The target was a tautomerase-like protein from Pseudomonas, and its sequence here may cover just one domain: MPTINIRSGFLGISEKKKIALKVARELKGHGLDPAHCMVIFSALDEDSVFSAGLSMPINHGDSKKSRVFFIRASIAASRDQFFRKDFATQLFNFFNAQFADVFFYLQYEDVFPESVFYSTGEALNNAAIKG

The starting binder was an antibody Fv, made of a VH and a VL chain: VH: EVQLQQSGPGLVKPSQTLSLTCAISGDSNAISKHIWNWIRQSPSRGLEWLGRTDSRVGLDNDYAVSVKSRITINPDTSKNQFSLQLNSVTPEDTAVYYCARSGEPANPWSGHVFLDVWGQGTMVTVSS VL: QAVVTQPASVSGSPGQSITISCTGTSSDISGYNKVSWYQQHPGKAPKLIIYETSNRASGISYRFSGSKSGNTASLTISGLQAEDEANYYCSSFYRKLSFGGGTKVTVL

The predicted pose of the binder on its target:
């Protein structure tokens, strides 16, 4: 159950939809089920991020579009380096094409399937499957 | 007891459209629950995946690059079937065509990347 | 050109074990559990025997087992029987489903 957490400046609904669709396509391309993948957007206020003691601009002034994308991708610890590099590269290329002067940061958070619990409304499931 | 029953003509003339249908029995409303594939097999190319449709999600169909400009796969939920259209066929499209269902992964970290139920196959010859 | 490679043929005597290899790139094999194996008798549709690298499909004999190491997946048939004489295909997934060229198994 990959979960992609995106913290950014302002995104309109159309931009959120495009980003979510891109993430779903890339995960599907690696053989994952897009129905089990989530993208979560969180907005950052100005003066919420500091680097080198200075406030980092979150949005372009006139366009009010995001200048920053901080991405935490929670994935199974067993995912290999090819997946990690390809997924990050494809997302970077997408953001770089869609937004101007983008700061792009992606970090993987490794999770163990046995530590993941979820429900679709019927029963509580554990993400670990033992054959 | 899910079964896939194929139908369609076995002979198609060059430049025409090949049309095949796959009907599902043993699972009502199966089209909207699963991922549905077309595959073909010939002596020169072996098994070749052509594409799939997934009505569970809001993504476009996936098609093999070799046929992407000529292929359409259409789900039909009301008839519990799905179809293949391949335009502008040539003799190189002569093959046995199979429909197949993608199998359910064993865990939610896996995807639908294998074919667990297959149709009986339809031999299609493209010749004048 | 095939994304994954299999030997053209493998033979064995009844009761022996044989192994069929399926070799690809890191995108095809070494990733998460994407390899599947199909058995095809002459004139029949392929039948799924192994999915997700090592899981047996429903109704498949425990004589069939799957594994992988690095960029090579393997199908092992133990206790070889005459009915095992067929073509065997591996498949993997990256952006598309890709099949190997097939391996003809002959029971001597």
């Amino acid at each position: 159950m990959p979960t992609i957490n995106i913290r950014s400046g302002f995104l309109g609904i159309s931009e959120k939809k495009k980003i979510a669709l891109k993430v779903a396509r890339e995960l599907k391309g690696h053989g994952l089920d897009p129905a089990h993948c989530m993208v979560i957007f969180s907005a950052l206020d100005e003066d919420s991020v500091f680097s080198a003691g200075l406030s980092m601009p979150i949005n372009h002034g006139d366009s009010k579009k995001s200048r920053v994308f901080f991405i935490r991708a929670s994935i199974a610890a067993s995912r290999d380096q090819f997946f990690r590099k390809d997924f990050a590269t494809q997302l970077f290329n997408f953001f770089n094409a869609q937004f101007a002067d983008v700061f792009f940061y992606l970090q993987y958070e490794d999770v163990f399937p046995e530590s993941v619990f979820y429900s679709t409304g019927e029963a509580l499931n554990n993400a670990a499957i033992k054959g | 007891e899910v079964q896939l029953q194929q139908s369609g003509p076995g002979l198609v003339k060059p430049s025409q459209t090949l049309s095949l249908t796959c009907a599902i029995s043993g699972d009502s409303n199966a089209i909207s629950k699963h991922i549905w594939n077309w595959i073909r097999q010939s002596p020169s190319r072996g098994l070749e995946w052509l594409g799939r449709t997934d009505s569970r999600v809001g993504l476009d169909n996936d098609y093999a690059v070799s046929v992407k400009s000529r292929i359409t796969i259409n789900p039909d939920t009301s008839k519990n079937q799905f179809s293949l259209q391949l335009n502008s066929v040539t003799p190189e499209d002569t093959a046995v065509y199979y429909c197949a269902r993608s199998g359910e992964p064993a865990n939610p970290w896996s995807g639908h990347v294998f074919l667990d139920v297959w149709g009986q196959g339809t031999m299609v010859t493209v010749s004048s | 050109q095939a994304v994954v490679t299999q030997p053209a043929s493998v033979s064995g005597s009844p009761g022996q074990s044989i192994t069929i290899s399926c070799t690809g790139t890191s995108s095809d094999i070494s990733g998460y559990n994407k390899v599947s194996w199909y058995q095809q008798h002459p004139g029949k549709a392929p039948k799924l025997i192994i999915y997700e690298t090592s899981n047996r499909a429903s109704g498949i004999s425990y004589r069939f087992s799957g594994s992988k190491s690095g960029n090579t997946a393997s199908l092992t048939i133990s206790g070889l029987q005459a009915e095992d004489e067929a073509n065997y295909y591996c498949s993997s997934f990256y952006r598309k489903l890709s099949f190997g060229g097939g391996t003809k198994v002959t029971v001597l």

Numbering runs sequentially along each chain and follows no antibody scheme. Binder residues carry a VH or VL label, and unlabelled residues belong to the target. All structures and binding effects described here were predicted, and none was measured.

The site included the target's stretch from L21 to A35, where a helix ran into a loop. The starting binder met it with CDR-H2, CDR-H3 and CDR-L3. CDR-H3 also reached a patch formed by the target's N-terminus and residues such as V111, P113 and A127, while VL lay against R79, D80, F82 and D86. Each mutant was made from the best design up to that point, the parent sequence, and compared with it.

## Mutant 1: VL position 96

The first mutation was K to S at VL position 96, in CDR-L3, where the lysine had no lasting contact with the target. Under this mutation, predicted affinity moved upward, and the mutant became the parent sequence.

The serine made no lasting contact either. Elsewhere, VH R52 no longer sat near the like charge of K28, VH D62 packed against that lysine, and VH W109 lost touch with P2. Less repulsion may have helped, but any such effect was indirect.

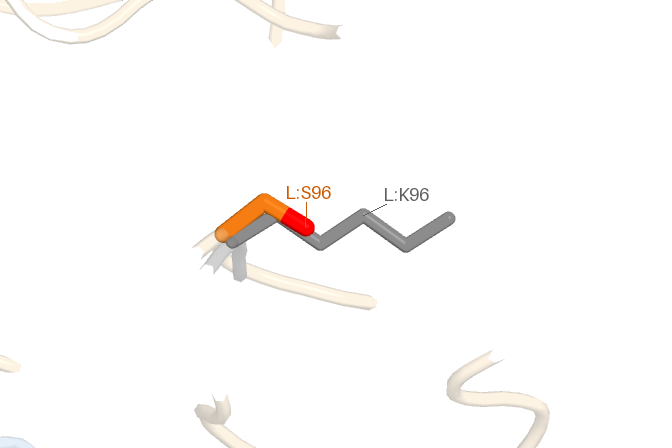
K to S at VL position 96, with the old side chain gray and the new one orange; target residues, blue in close-ups, are too distant to appear here. Dashes in these pictures mark polar contacts in a single prediction; the description keeps to bonds found in a majority of the models.

## Mutant 2: VH position 59 and VL position 93

This mutant combined L to Q at VH position 59, in CDR-H2, with F to T at VL position 93, in CDR-L3. The leucine had rested against A24, K28 and P34, and the phenylalanine against G29 and G31. Predicted affinity went down sharply, and the parent sequence was kept.

The mutant could not be placed reliably on the target. Making two hydrophobic contacts polar was a plausible cause, though their shares could not be separated.

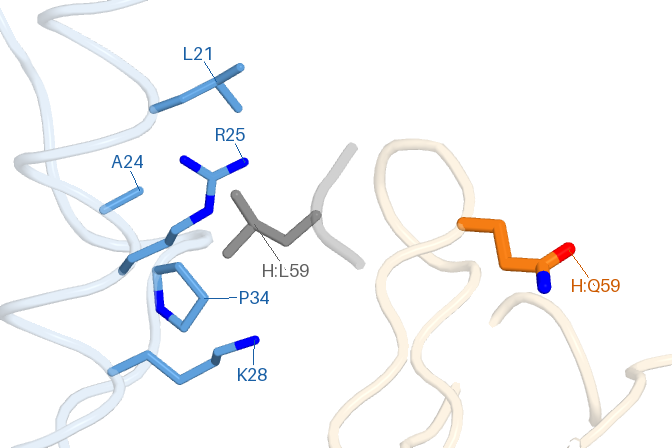
L to Q at VH position 59, with the mutant overlaid on the earlier pose beside L21, A24, R25, K28 and P34.

## Mutant 3: VH position 108

P to S at VH position 108 replaced a CDR-H3 proline that lay against A127. It yielded a tighter predicted binder and was carried forward.

The serine packed against H36 and hydrogen-bonded to it through its own backbone. Its neighbours gained contacts too, VH N107 with A128 and VH W109 with P2 and I75. Unlike proline, serine has a backbone NH and a flexible main chain, which probably let the loop settle more closely.

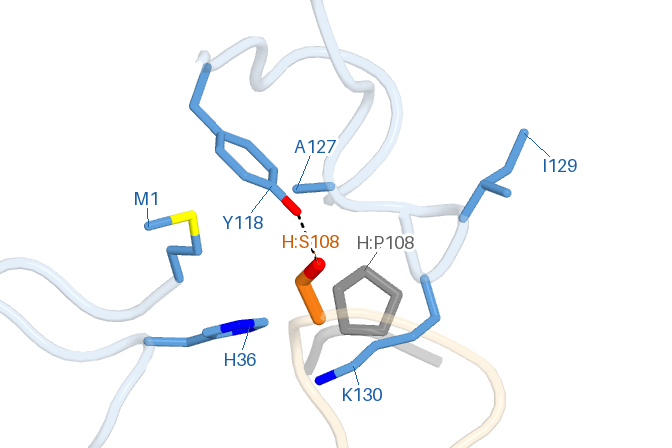
P to S at VH position 108, among M1, H36, Y118, A127, I129 and K130.

## Mutant 4: VH position 35 and VL position 30

I to V at VH position 35, in CDR-H1, came with S to G at VL position 30, in CDR-L1. Neither old residue held a steady target contact in the parent sequence. The binder bearing both was predicted to outperform that parent, and replaced it.

The valine still had no steady contact, and the glycine only grazed D80, but VH S108 gained a backbone-to-backbone hydrogen bond with M1. A small adjustment of the loops may explain the gain, which cannot be assigned to either mutation alone.

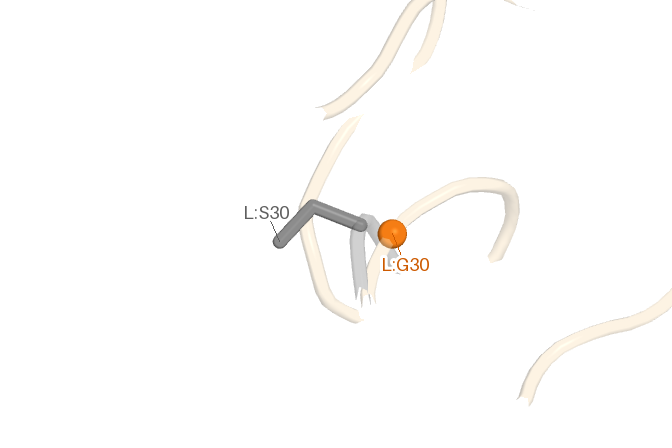
S to G at VL position 30, with no target residue near enough to show.

## Mutant 5: VL position 93

F to Q at VL position 93 removed the ring that covered G29 and G31. Modelled binding worsened, and the phenylalanine stayed.

The glutamine hydrogen-bonded to the backbone of K28, but VH L59 and VH D60 lost their contacts with that lysine, and VL R95 stopped packing against G29. Glycines leave the target's backbone exposed, and a flat ring probably covered it better than a flexible amide could.

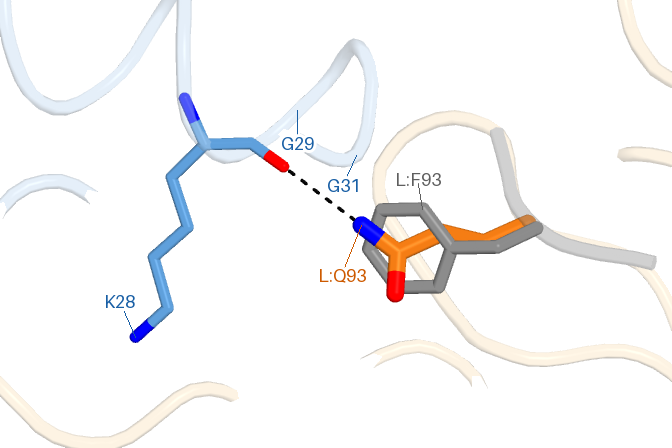
F to Q at VL position 93, beside K28, G29 and G31.

## Mutant 6: VL positions 32 and 93

Y to L at VL position 32, in CDR-L1, was paired with F to N at VL position 93. The tyrosine had leaned on S78 and R79, and the phenylalanine on G29 and G31. Under these mutations, computed affinity moved far downward, and neither was kept.

No trustworthy pose emerged, leaving the new contacts unknown. Losing two aromatic surfaces probably cost too much packing, although the tyrosine's own contribution was not isolated.

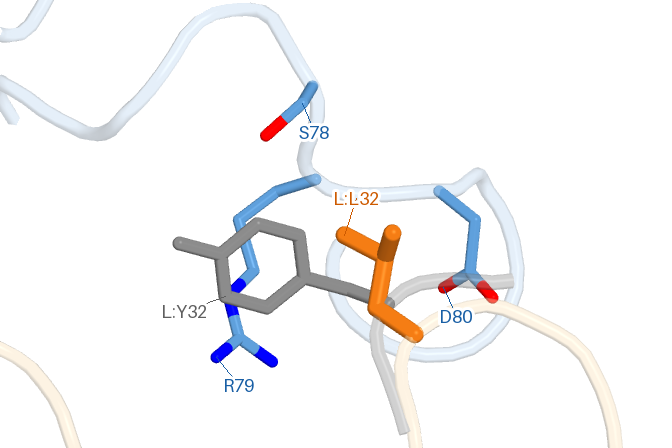
Y to L at VL position 32, near S78, R79 and D80.

## Mutant 7: VH positions 56 and 108

R to Q at VH position 56, in CDR-H2, accompanied S to T at VH position 108. The arginine had formed a salt bridge with D33, while the serine had touched M1, H36 and A127 and hydrogen-bonded to Y118. Predicted affinity for this mutant went down, so the parent sequence stood.

The glutamine merely brushed A35. The threonine kept the backbone bonds to M1 and A127, but packed against Y118 without the hydrogen bond. VH D54 gained a salt bridge to K28 as VH L59 and VH D60 lost hold of it. The missing D33 bridge was a plausible cost, but either mutation could have contributed.

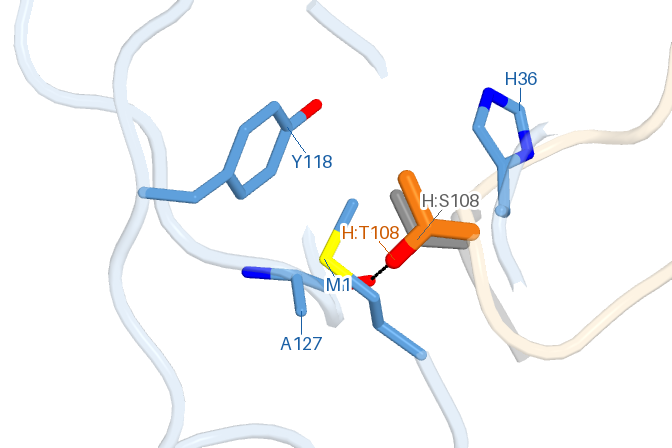
S to T at VH position 108, with M1, H36, Y118 and A127.

## Mutant 8: VH position 104 and VL position 95

E to W at VH position 104, in CDR-H3, joined R to H at VL position 95, in CDR-L3. The glutamate had just reached K130, whereas the arginine had contacted G29 and formed salt bridges with E26 and D86. Together they yielded a much looser predicted binder, which was dropped.

The tryptophan packed against K130, and the histidine kept the G29 contacts but neither salt bridge. Being shorter and mostly neutral, histidine was probably a poor partner for two acids. VH S108 also lost its hydrogen bonds to M1 and Y118, and VH R56 came near the like charge of K130, so several effects may have added up.

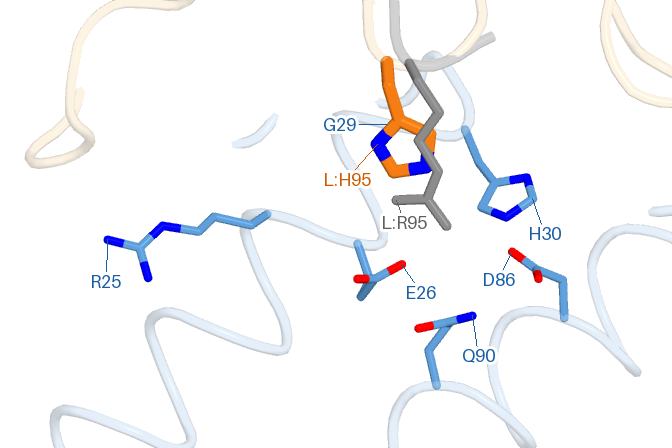
R to H at VL position 95, among R25, E26, G29, H30, D86 and Q90.

## Mutant 9: VH position 59

L to Q at VH position 59 now appeared alone, replacing the leucine that met A24, K28 and P34. The binder bearing it underperformed the parent sequence in the prediction and was set aside.

The glutamine found no stable contact, and VH V57 came away from P34 and A35. VH D60 traded its hydrogen bond to K28 for a salt bridge, and VH S108 gained a hydrogen bond to H36. These polar gains apparently did not repay the lost hydrophobic packing.

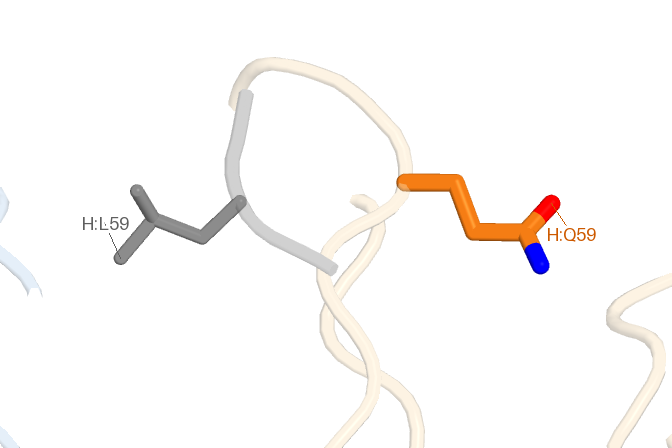
L to Q at VH position 59, with the old binder overlaid on the new pose and no target residue near enough to show.

## Mutant 10: VH positions 110 and 111

S to V at VH position 110 and G to L at VH position 111 changed neighbours in CDR-H3. The serine had skimmed G31, L32 and D33, and the glycine had shared a backbone hydrogen bond with G31. Predicted binding worsened greatly, and both mutations were discarded.

The valine made only light contact, while the leucine kept the bond and packed against K28, G31, L32 and D33. However, VH D60 lost its bond to K28, VH N107 its contact with A128, and VH S108 its bond to M1. The added bulk may have shifted the loop, buying local contacts at the expense of the wider fit.

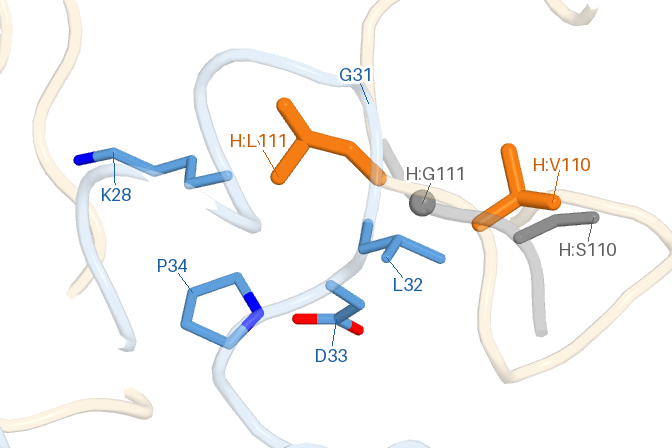
S to V at VH position 110 and G to L at VH position 111, beside K28, G31, L32, D33 and P34.

## Mutant 11: VL position 95

R to L at VL position 95 replaced the arginine that bridged E26 and D86 and touched G29. Under this mutation, expected affinity moved downward, and the arginine was retained.

The leucine preserved both the packing and the backbone bond with G29, and no contacts changed elsewhere. That pointed fairly directly to the lost salt bridges as the cause.

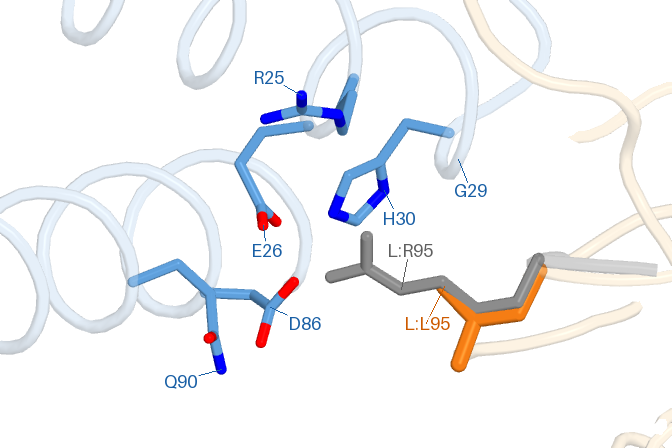
R to L at VL position 95, with R25, E26, G29, H30, D86 and Q90.

## Mutant 12: VH position 60 and VL position 31

D to T at VH position 60, in CDR-H2, came with G to P at VL position 31, in CDR-L1. The aspartate's backbone had hydrogen-bonded to K28, and the glycine had lightly touched D80. Predicted affinity for the pair went down, leaving the parent sequence unchanged.

The threonine only grazed K28, while the proline packed against D80. VH S108 lost its bonds to M1 and Y118 and its packing with A127, suggesting that one or both mutations had altered how the Fv sat.

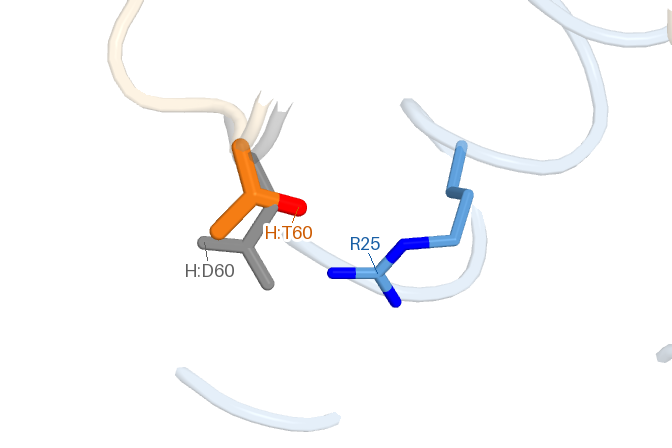
D to T at VH position 60, near R25.

## Mutant 13: VH position 113

V to I at VH position 113 lengthened a CDR-H3 side chain that rested on G31. It yielded a binder predicted to be about equivalent to the parent sequence, which stayed in place.

The isoleucine rested on G31 too. There seemed to be room for the extra carbon, but nothing new for it to reach.

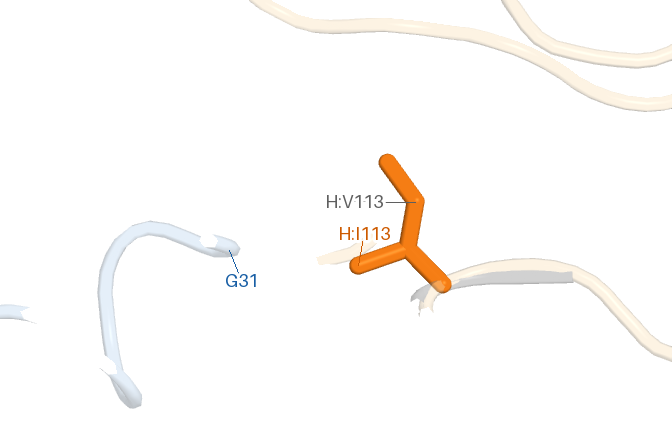
V to I at VH position 113, beside G31.

## Mutant 14: VH position 112 and VL position 26

H to Q at VH position 112, in CDR-H3, was combined with S to R at VL position 26, in CDR-L1. The histidine had lain against D33, and the serine had brushed D80 and F82. The binder bearing both was predicted to underperform the parent sequence and was not kept.

The glutamine scarcely reached G31, and the arginine found no steady partner. VH A106 lost its backbone bond to K130, VH S108 lost its bonds to M1 and Y118, and VH D54 approached the like charge of D33. A displaced CDR-H3 could explain the decline, though neither mutation was tested alone.

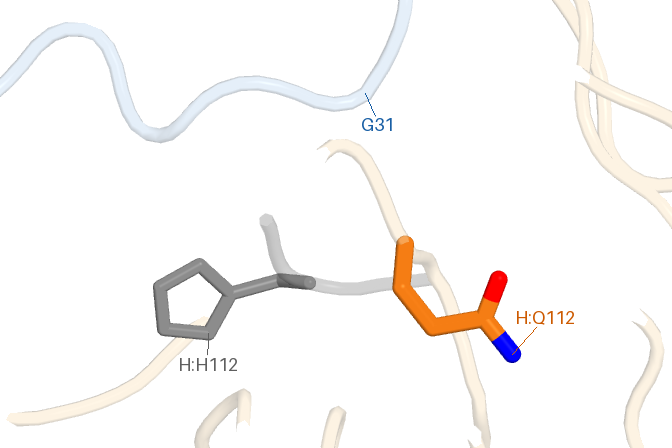
H to Q at VH position 112, near G31, with the old binder overlaid on the new pose.

## The final design

The best design was mutant 4: VH: EVQLQQSGPGLVKPSQTLSLTCAISGDSNAISKHVWNWIRQSPSRGLEWLGRTDSRVGLDNDYAVSVKSRITINPDTSKNQFSLQLNSVTPEDTAVYYCARSGEPANSWSGHVFLDVWGQGTMVTVSS VL: QAVVTQPASVSGSPGQSITISCTGTSSDIGGYNKVSWYQQHPGKAPKLIIYETSNRASGISYRFSGSKSGNTASLTISGLQAEDEANYYCSSFYRSLSFGGGTKVTVL

It carried I to V at VH position 35, P to S at VH position 108, S to G at VL position 30 and K to S at VL position 96. Its predicted binding was far better than that of the starting Fv, and its interface was modelled with confidence.

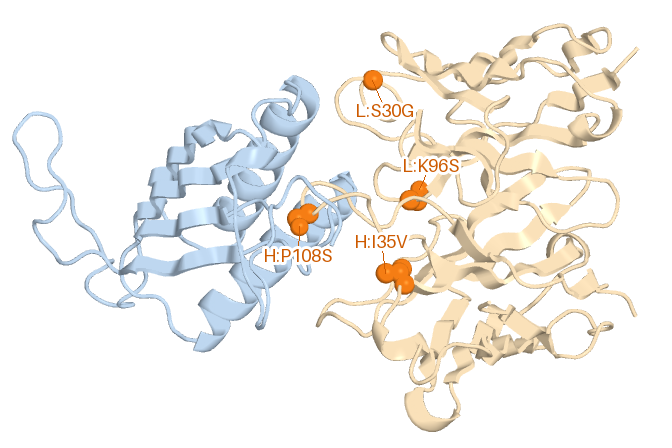
The whole final complex, with the target pale blue, the binder pale orange and the side chains that differ from the start as orange spheres.

## What this target wants

The predictions favored a CDR-H3 seated closely against the target's N-terminus and the segment around A127. Serine suited VH position 108 better than proline, and in the final design it hydrogen-bonded to M1, Y118 and A127. Beside it, VH W109 covered a broad hydrophobic patch, although no mutant tested its importance.

Along the target's helix and loop, they favored a hydrophobic leucine at VH position 59, an aromatic ring at VL position 93 over G29 and G31, and a positive arginine at VL position 95 between E26 and D86. Support for keeping VH R56, VH D60, VH H112 and VL Y32 was less direct, coming only from double mutants. VH position 113 accepted valine or isoleucine.

The predictions argued against polar replacements at VH position 59 or VL position 93, removing the charge at VL position 95, and enlarging VH positions 110 and 111 together. A new local contact was a poor trade when established contacts elsewhere were lost.